Editing a minibinder against a Vgr related protein

The target is a Vgr related protein from Synechococcales, possibly a single domain of it.

Target sequence: MEMIPYLSPASQEVLTIVSSRVRILENGPACNQYDIFGFFSAPRRELTICSSRILSFGQPERDFNETLLHESVHVAQACRSQFRSLWAFGIKRSAMPLSAAKAADLKKVLAFDSQLAQIDREAFYMENKPELVRFVVRKYCF

Starting minibinder: MEEEKYFNQEEFLDLLDEAFRQFKKLAKKVESPEEAKEIFQEILRRLQKKSGKKLSEEQLKLVIREFIVHFRFYKLPKKKKEEEEEEEE

Predicted complex (target, then binder):
Amino acid sequence: MEMIPYLSPASQEVLTIVSSRVRILENGPACNQYDIFGFFSAPRRELTICSSRILSFGQPERDFNETLLHESVHVAQACRSQFRSLWAFGIKRSAMPLSAAKAADLKKVLAFDSQLAQIDREAFYMENKPELVRFVVRKYCF
Amino acid sequence: MEEEKYFNQEEFLDLLDEAFRQFKKLAKKVESPEEAKEIFQEILRRLQKKSGKKLSEEQLKLVIREFIVHFRFYKLPKKKKEEEEEEEE
Repeated sequence: MEMIPYLSPASQEVLTIVSSRVRILENGPACNQYDIFGFFSAPRRELTICSSRILSFGQPERDFNETLLHESVHVAQACRSQFRSLWAFGIKRSAMPLSAAKAADLKKVLAFDSQLAQIDREAFYMENKPELVRFVVRKYCF
Repeated sequence: MEEEKYFNQEEFLDLLDEAFRQFKKLAKKVESPEEAKEIFQEILRRLQKKSGKKLSEEQLKLVIREFIVHFRFYKLPKKKKEEEEEEEE
């Protein structure tokens, strides 16, 4: 996998445990169709990292780690419902401060559907906290 | 009235594939998240009507979530710059 050299040891641990519950893909049709770095599909149980796009347009050390961790939060949220939905962990908003950049990214999601704000806030908050991501994946997927 | 009106898993995955296929064709010129959402919701409405089945509340949330995730990491106008290199084959 092209992402592995750029992943921190903690993110590699997350990748290992997440890969036992979902398929991990690098690149694929959606990466060519949209300007995205990655996504998780709960119905398909597929976590996709757009490695070529990250290498071409991103900062690999940051974006591989943040993208993998962000989507792994959604895996944990999906595990709570046996992949029938994404269930937020329910962490208080006041306990999840976001940087200005991540708050702006969350605002783009809220423009589509404010009902999903909690789900995405959890992912943006945790995407730079690999130990917390590992914890929630282990807690809800196993 | 008892109705087995919801898609089963295979039908749901088929609906997802078709919805995004139609969205890709209809949304090439869409510049706003609000317009994109309206187009996608209309696609879902038409697919449910055609099939005679409905998305359950959980299925609908997953479909909308997958749609929203696709907009998280990109700027819509940028795709037009690269469309020849990224056209489906």

All structures and binding outcomes here are computational estimates, and none has been measured.

Round 1 changes Lys37 to Ile in helix 2 of the starting binder, our first reference. The lysine rests against the target's Phe112 and hydrogen bonds to its backbone. With Ile37 introduced, predicted affinity rises, and this design becomes the reference. Isoleucine gives up the hydrogen bond but keeps the packing, probably because a nonpolar side chain suits an aromatic ring. The binder also shifts: its Pro33 leaves Phe112, and its Ile64 moves from the target's Asp113 to Leu116.

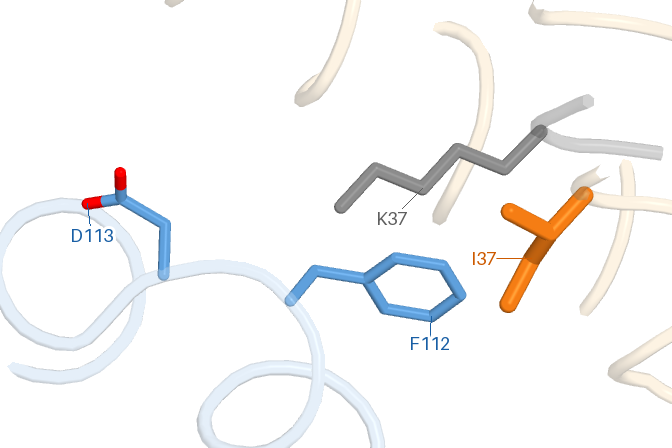
Lys37 to Ile near the target's Phe112 and Asp113, with the old side chain gray, the new one orange and target residues blue. Dashes in these pictures mark polar contacts in a single prediction; the text follows the consensus of the predictions, so the two can differ.

Round 2 changes Arg72 to Tyr in helix 3, where the arginine only grazes the target's Asp105 and Phe124. The model suggests that this hinders recognition of the target, so the reference stays. The variant cannot be placed reliably, and such faint original contacts do little to explain why.

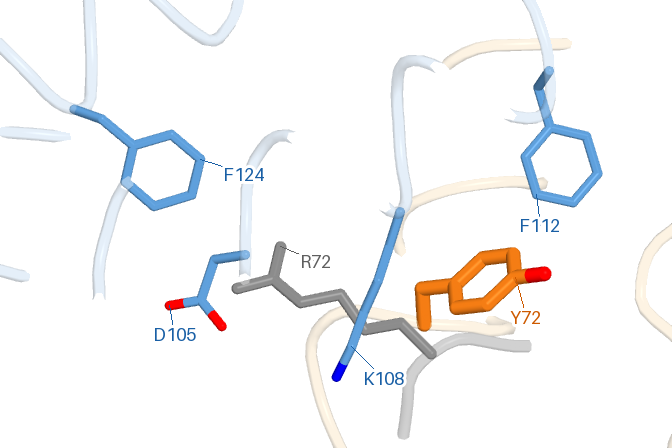
Arg72 to Tyr with the target's Asp105, Lys108, Phe112 and Phe124.

Round 3 combines Asp17 to Tyr, Glu58 to Asp and Leu62 to Asn. Asp17, in helix 1, forms a salt bridge with the target's Arg44. In helix 3, Glu58 touches the target's Ser85 and hydrogen bonds to Trp87, while Leu62 lies against Pro43 and Ser85. Predicted binding improves, and all three edits enter the reference.

In the shifted pose, Tyr17 has no steady contact, and the binder's Glu66 pairs with Arg44. Asp58 forms a salt bridge with the target's Arg84 and hydrogen bonds to Ser85 and Trp87. Asn62 keeps the leucine's contacts and adds a hydrogen bond to the Arg84 backbone. Short polar side chains plausibly suit this target loop, though no edit can be credited alone.

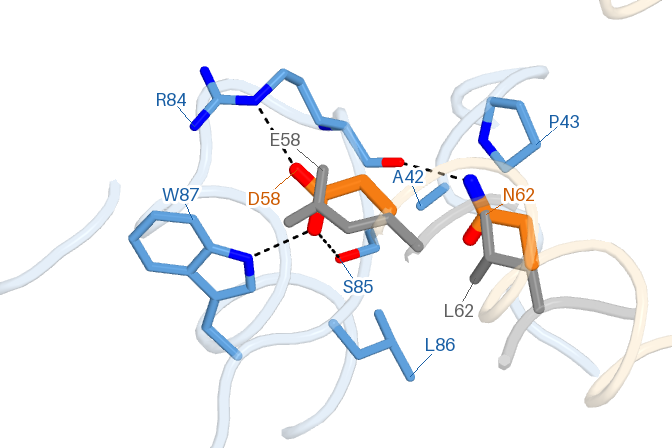
Leu62 to Asn and Glu58 to Asp with the target's Pro43, Arg84, Ser85 and Trp87.

Round 4 changes Val69 to Trp in helix 3, where valine sits against the target's Ile36 and Phe39. With Trp69 introduced, modelled affinity falls, and valine stays. Tryptophan touches the same residues, but the binder moves, perhaps to make room for the large ring. Contacts gained elsewhere evidently do not compensate.

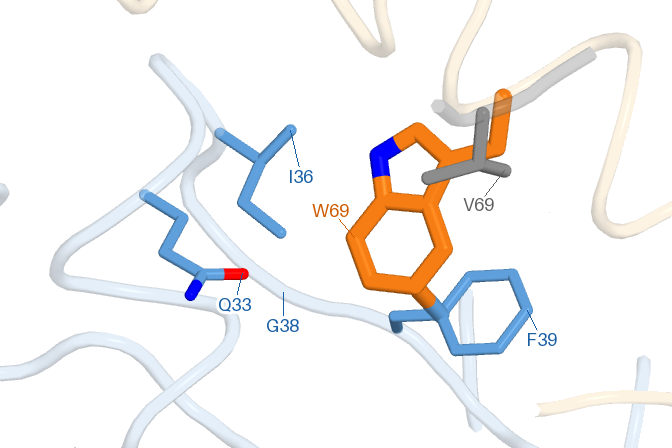
Val69 to Trp with the target's Ile36 and Phe39.

Round 5 changes Phe12 to Arg in helix 1, replacing a ring that lies against the target's Pro43. The model suggests that this severely hinders recognition, and the edit is dropped. No dependable pose emerges. Aromatic rings pack well against proline, and a flexible, charged arginine is probably a poor substitute.

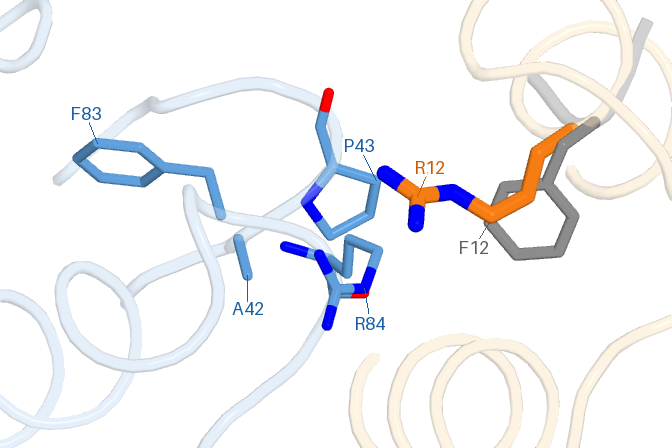
Phe12 to Arg, overlaid on the reference pose, with the target's Pro43 and Arg84.

Round 6 pairs Leu16 to Tyr, in helix 1, with Arg72 to Tyr. Leu16 brushes the target's Arg44, and Arg72 now has no steady partner. Computed binding improves, and both edits join the reference. Tyr16 still only brushes Arg44, but Tyr72 settles against the target's Lys108 and Phe112, which offer its ring a hydrocarbon stem and an aromatic neighbor. The pose shifts, returning the binder's Pro33 to Phe112. Since Tyr72 fared worse in round 2, its value seems to depend on Tyr16, the round 3 edits, or both.

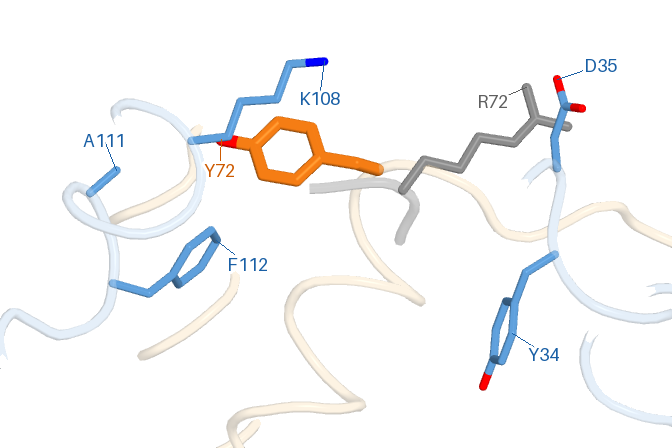
Arg72 to Tyr with the target's Lys108, Ala111 and Phe112.

Round 7 makes three edits: Phe12 to Met, Pro33 to Ala and Ile68 to Leu. Phe12 touches the target's Pro43, Pro33 touches Phe112, and Ile68, in helix 3, meets Val109 and Phe112. With these introduced, predicted affinity falls steeply, and none is kept. The complex has no reliable arrangement. All three replacements are nonpolar, so shape may matter, but this round cannot single one out.

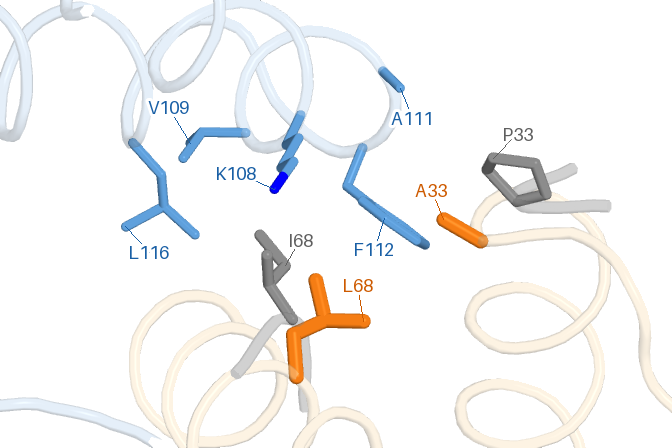
Ile68 to Leu and Pro33 to Ala, overlaid on the reference pose, with the target's Val109 and Phe112.

Round 8 tries Tyr17 to Gln, Asp58 to Glu and Val69 to Leu. In the current reference, Tyr17 hydrogen bonds to the target's Arg44, Asp58 engages Arg84, Ser85 and Trp87, and Val69 touches Tyr34, Ile36 and Phe39. The model suggests that the set greatly hinders recognition, so the reference stands. The binder's placement becomes uncertain. Longer side chains at 58 and 69 may overreach their sites, though the loss of Tyr17 could also contribute.

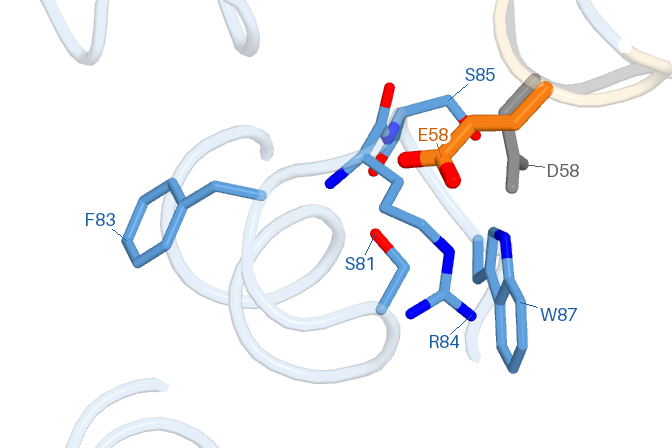
Asp58 to Glu, overlaid on the reference pose, with the target's Arg84, Ser85 and Trp87.

Round 9 combines Glu66 to Asp with Ile68 to Leu, both in helix 3. Glu66 lies against the target's Tyr34 and hydrogen bonds to it, while Ile68 meets Val109 and Phe112. Predicted binding is sharply reduced, and both edits are set aside. No convincing pose remains. One edit shortens a side chain and the other moves a branch, and either might spoil the fit.

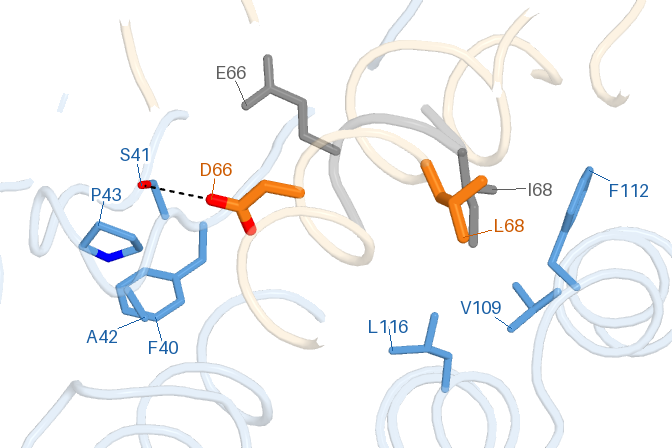
Glu66 to Asp and Ile68 to Leu with the target's Ser41, Pro43, Val109 and Phe112.

Round 10 tests Pro33 to Ala alone, at the start of helix 2 beside the target's Phe112. With Ala33 introduced, computed affinity drops heavily, so proline stays. The variant finds no settled position. Round 1 came out ahead despite losing this contact, so proline's rigid backbone may matter as well as its packing. This edit could by itself account for round 7.

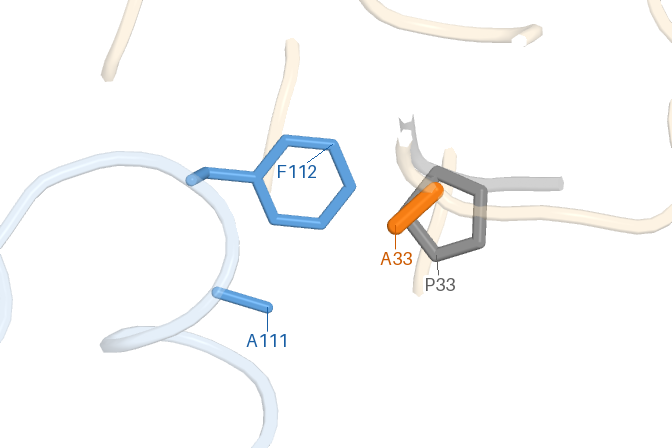
Pro33 to Ala with the target's Ala111 and Phe112.

Round 11 changes Asn62 to Ile, Ile64 to Val and Val69 to Ser, all in helix 3. Asn62 touches the target's Pro43 and Ser85 and bonds to the Arg84 backbone, Ile64 touches Leu116, and Val69 meets Tyr34, Ile36 and Phe39. The model suggests that these edits strongly hinder recognition, and they are discarded. No pose is trustworthy. Removing a hydrogen bonding group and trimming nonpolar surface are both plausible causes.

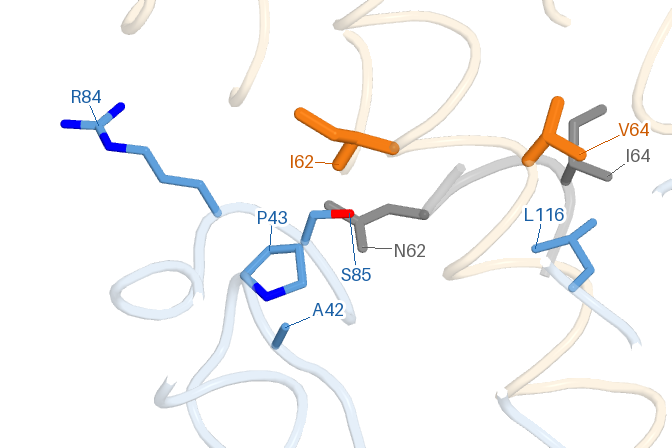
Asn62 to Ile and Ile64 to Val with the target's Pro43, Arg84, Ser85 and Leu116.

Round 12 changes Lys75 to Leu in the loop after helix 3. The lysine touches the target's Tyr34 and Asp35, makes a backbone-to-backbone hydrogen bond with Gln33, and sits near the similarly charged Arg53. Modelled binding is much reduced, and lysine is retained. The variant has no dependable pose. The contacts explain this poorly, since leucine could keep the backbone bond and would remove a repulsion.

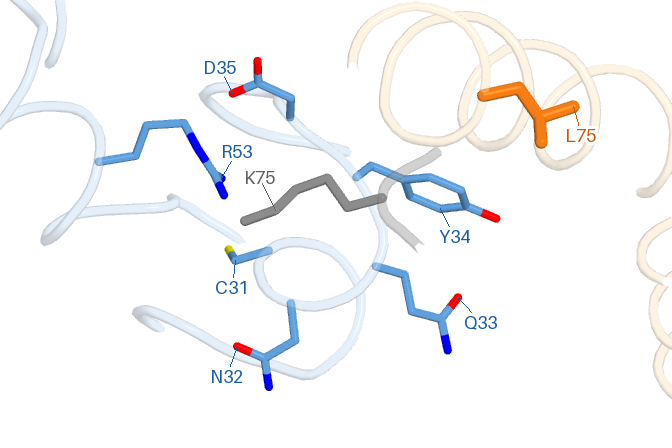
Lys75 to Leu, overlaid on the reference pose, with the target's Gln33, Tyr34, Asp35 and Arg53.

Round 13 tests Glu66 to Asp alone, at the hydrogen bond to the target's Tyr34. With Asp66 introduced, predicted affinity falls a long way, and the reference is unchanged. The model cannot place the binder with confidence. Aspartate keeps the charge but is one carbon shorter, so reach is the likely issue.

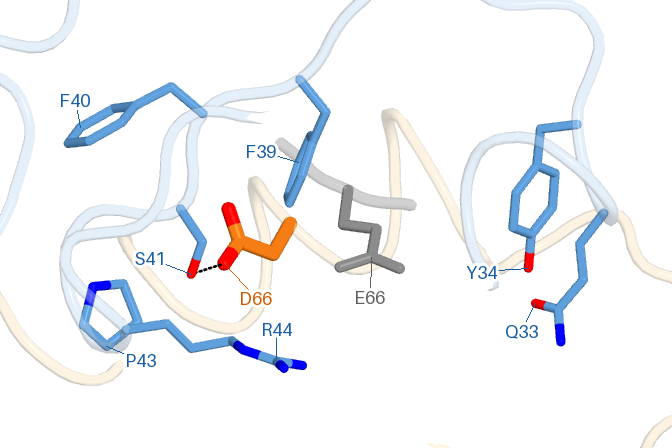
Glu66 to Asp with the target's Tyr34, Phe39 and Arg44.

Round 14 changes Val63 to Leu, a helix 3 position with no steady target contact. The model suggests that this enhances recognition, and the variant becomes the reference. Leu63 makes no steady contact either, but the binder's Glu66 now touches the target's Phe39, and its His70 hydrogen bonds to Tyr34. The effect is probably indirect, perhaps through packing within the binder that adjusts helix 3.

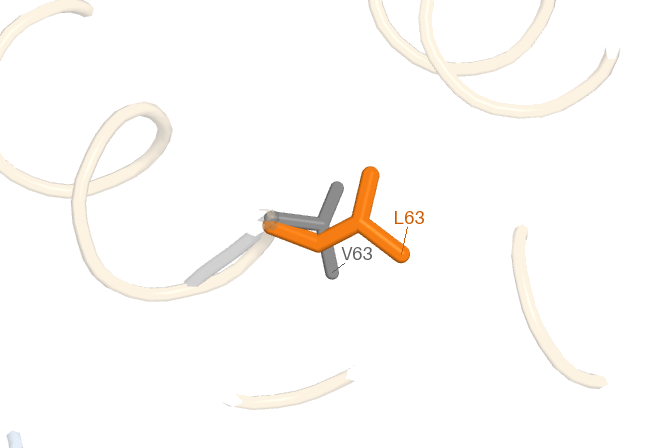
Val63 to Leu, with no target residue near enough to draw.

Round 15 changes Leu76 to Gln, a loop position without a steady target partner. Predicted binding is essentially unchanged, so the reference keeps leucine. Glutamine also stays clear of the target, although the binder's Lys75 picks up contact with the target's Asp35. This side chain probably contributes little to the interface.

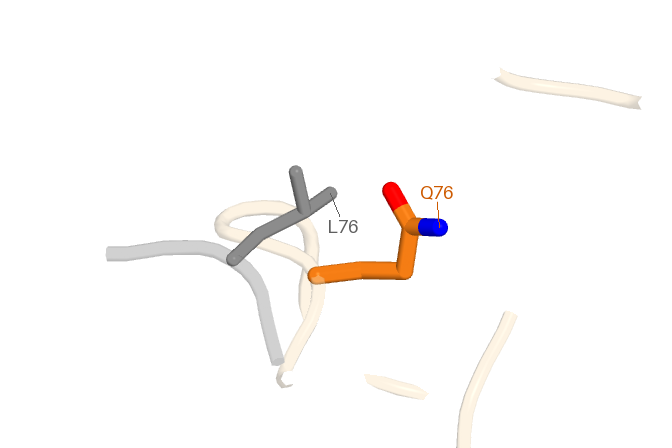
Leu76 to Gln, with no target residue near enough to draw.

Round 16 combines Pro33 to Ala, Ile68 to Leu and Val69 to Trp. Pro33 touches the target's Phe112, Ile68 meets Val109 and Phe112, and Val69 meets Tyr34, Ile36 and Phe39. With these introduced, modelled affinity plunges, and none is carried forward. The pose is unresolved. Ala33 and Trp69 each fared worse alone in earlier references, so several causes are possible.

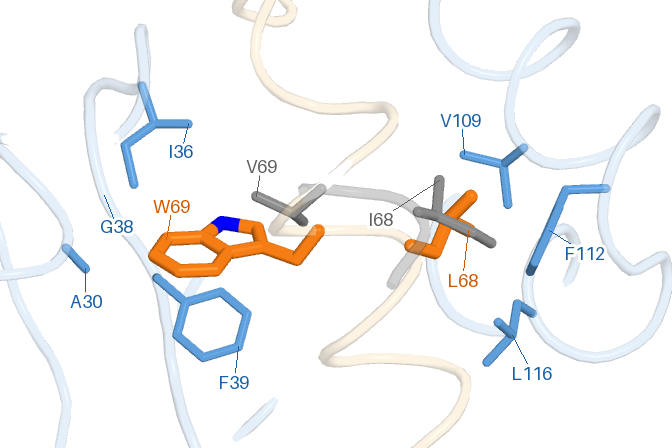
Val69 to Trp and Ile68 to Leu with the target's Ile36, Phe39, Val109 and Phe112.

Round 17 tries Val69 to Trp alone in the current reference, against the target's Tyr34, Ile36 and Phe39. The model suggests that it greatly hinders recognition, so valine stays. Unlike in round 4, no reliable pose survives. Both results fit a site with too little room for tryptophan.

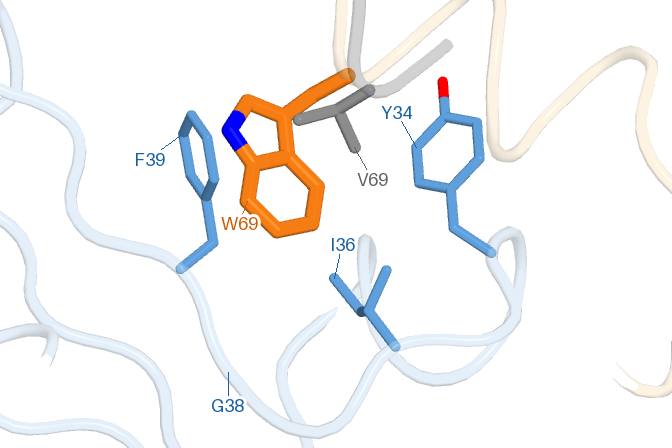
Val69 to Trp with the target's Tyr34, Ile36 and Phe39.

Round 18 isolates Ile68 to Leu, against the target's Val109 and Phe112. Computed binding is greatly reduced, and isoleucine is kept. Leucine touches both residues, yet contacts disappear elsewhere: the binder's Lys61 loses its hydrogen bond to the target's Leu86 backbone, Phe71 leaves Phe112, and Phe73 stops packing against Asp35. Moving one methyl branch may be enough to change how the whole helix sits.

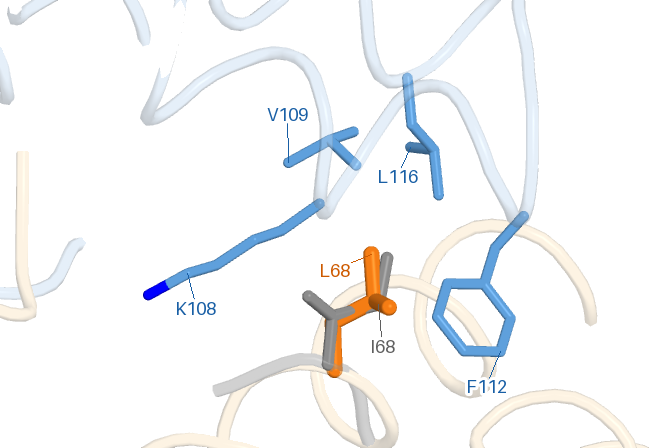
Ile68 to Leu with the target's Val109, Phe112 and Leu116.

The best design overall is the reference from round 14. It carries Leu16 to Tyr, Asp17 to Tyr, Lys37 to Ile, Glu58 to Asp, Leu62 to Asn, Val63 to Leu and Arg72 to Tyr. It is predicted to bind far better than the starting design, with a confidently modelled interface.

Final sequence: MEEEKYFNQEEFLDLYYEAFRQFKKLAKKVESPEEAIEIFQEILRRLQKKSGKKLSEDQLKNLIREFIVHFYFYKLPKKKKEEEEEEEE

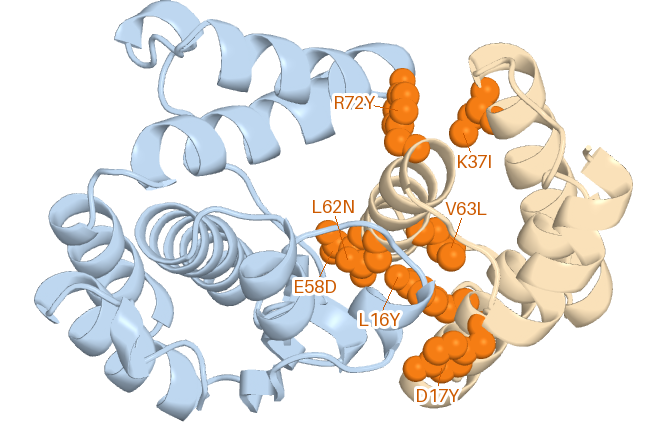
The whole final complex, with the target pale blue, the binder pale orange and side chains that differ from the start as orange spheres.

The predictions favor a binder that surrounds the target's Phe112 with nonpolar and aromatic side chains: Pro33, Ile37, Phe67, Ile68, Phe71 and, in this sequence context, Tyr72. They favor a compact Val69 against the target's Tyr34, Ile36 and Phe39, the reach of Glu66 toward Tyr34, and an aromatic Phe12 on the target's Pro43. The target loop from Arg84 to Trp87 appears to suit short polar partners such as Asp58 and Asn62, although these arrived together with Tyr17. Leu63 seems to help from behind the interface, and Lys75 is preferred to leucine for unclear reasons.

The predictions argue against bulk at binder position 69, arginine at 12, and seemingly mild swaps such as Pro33 to Ala, Glu66 to Asp and Ile68 to Leu. At those positions, exact length and shape appear to matter even when the general chemistry is preserved.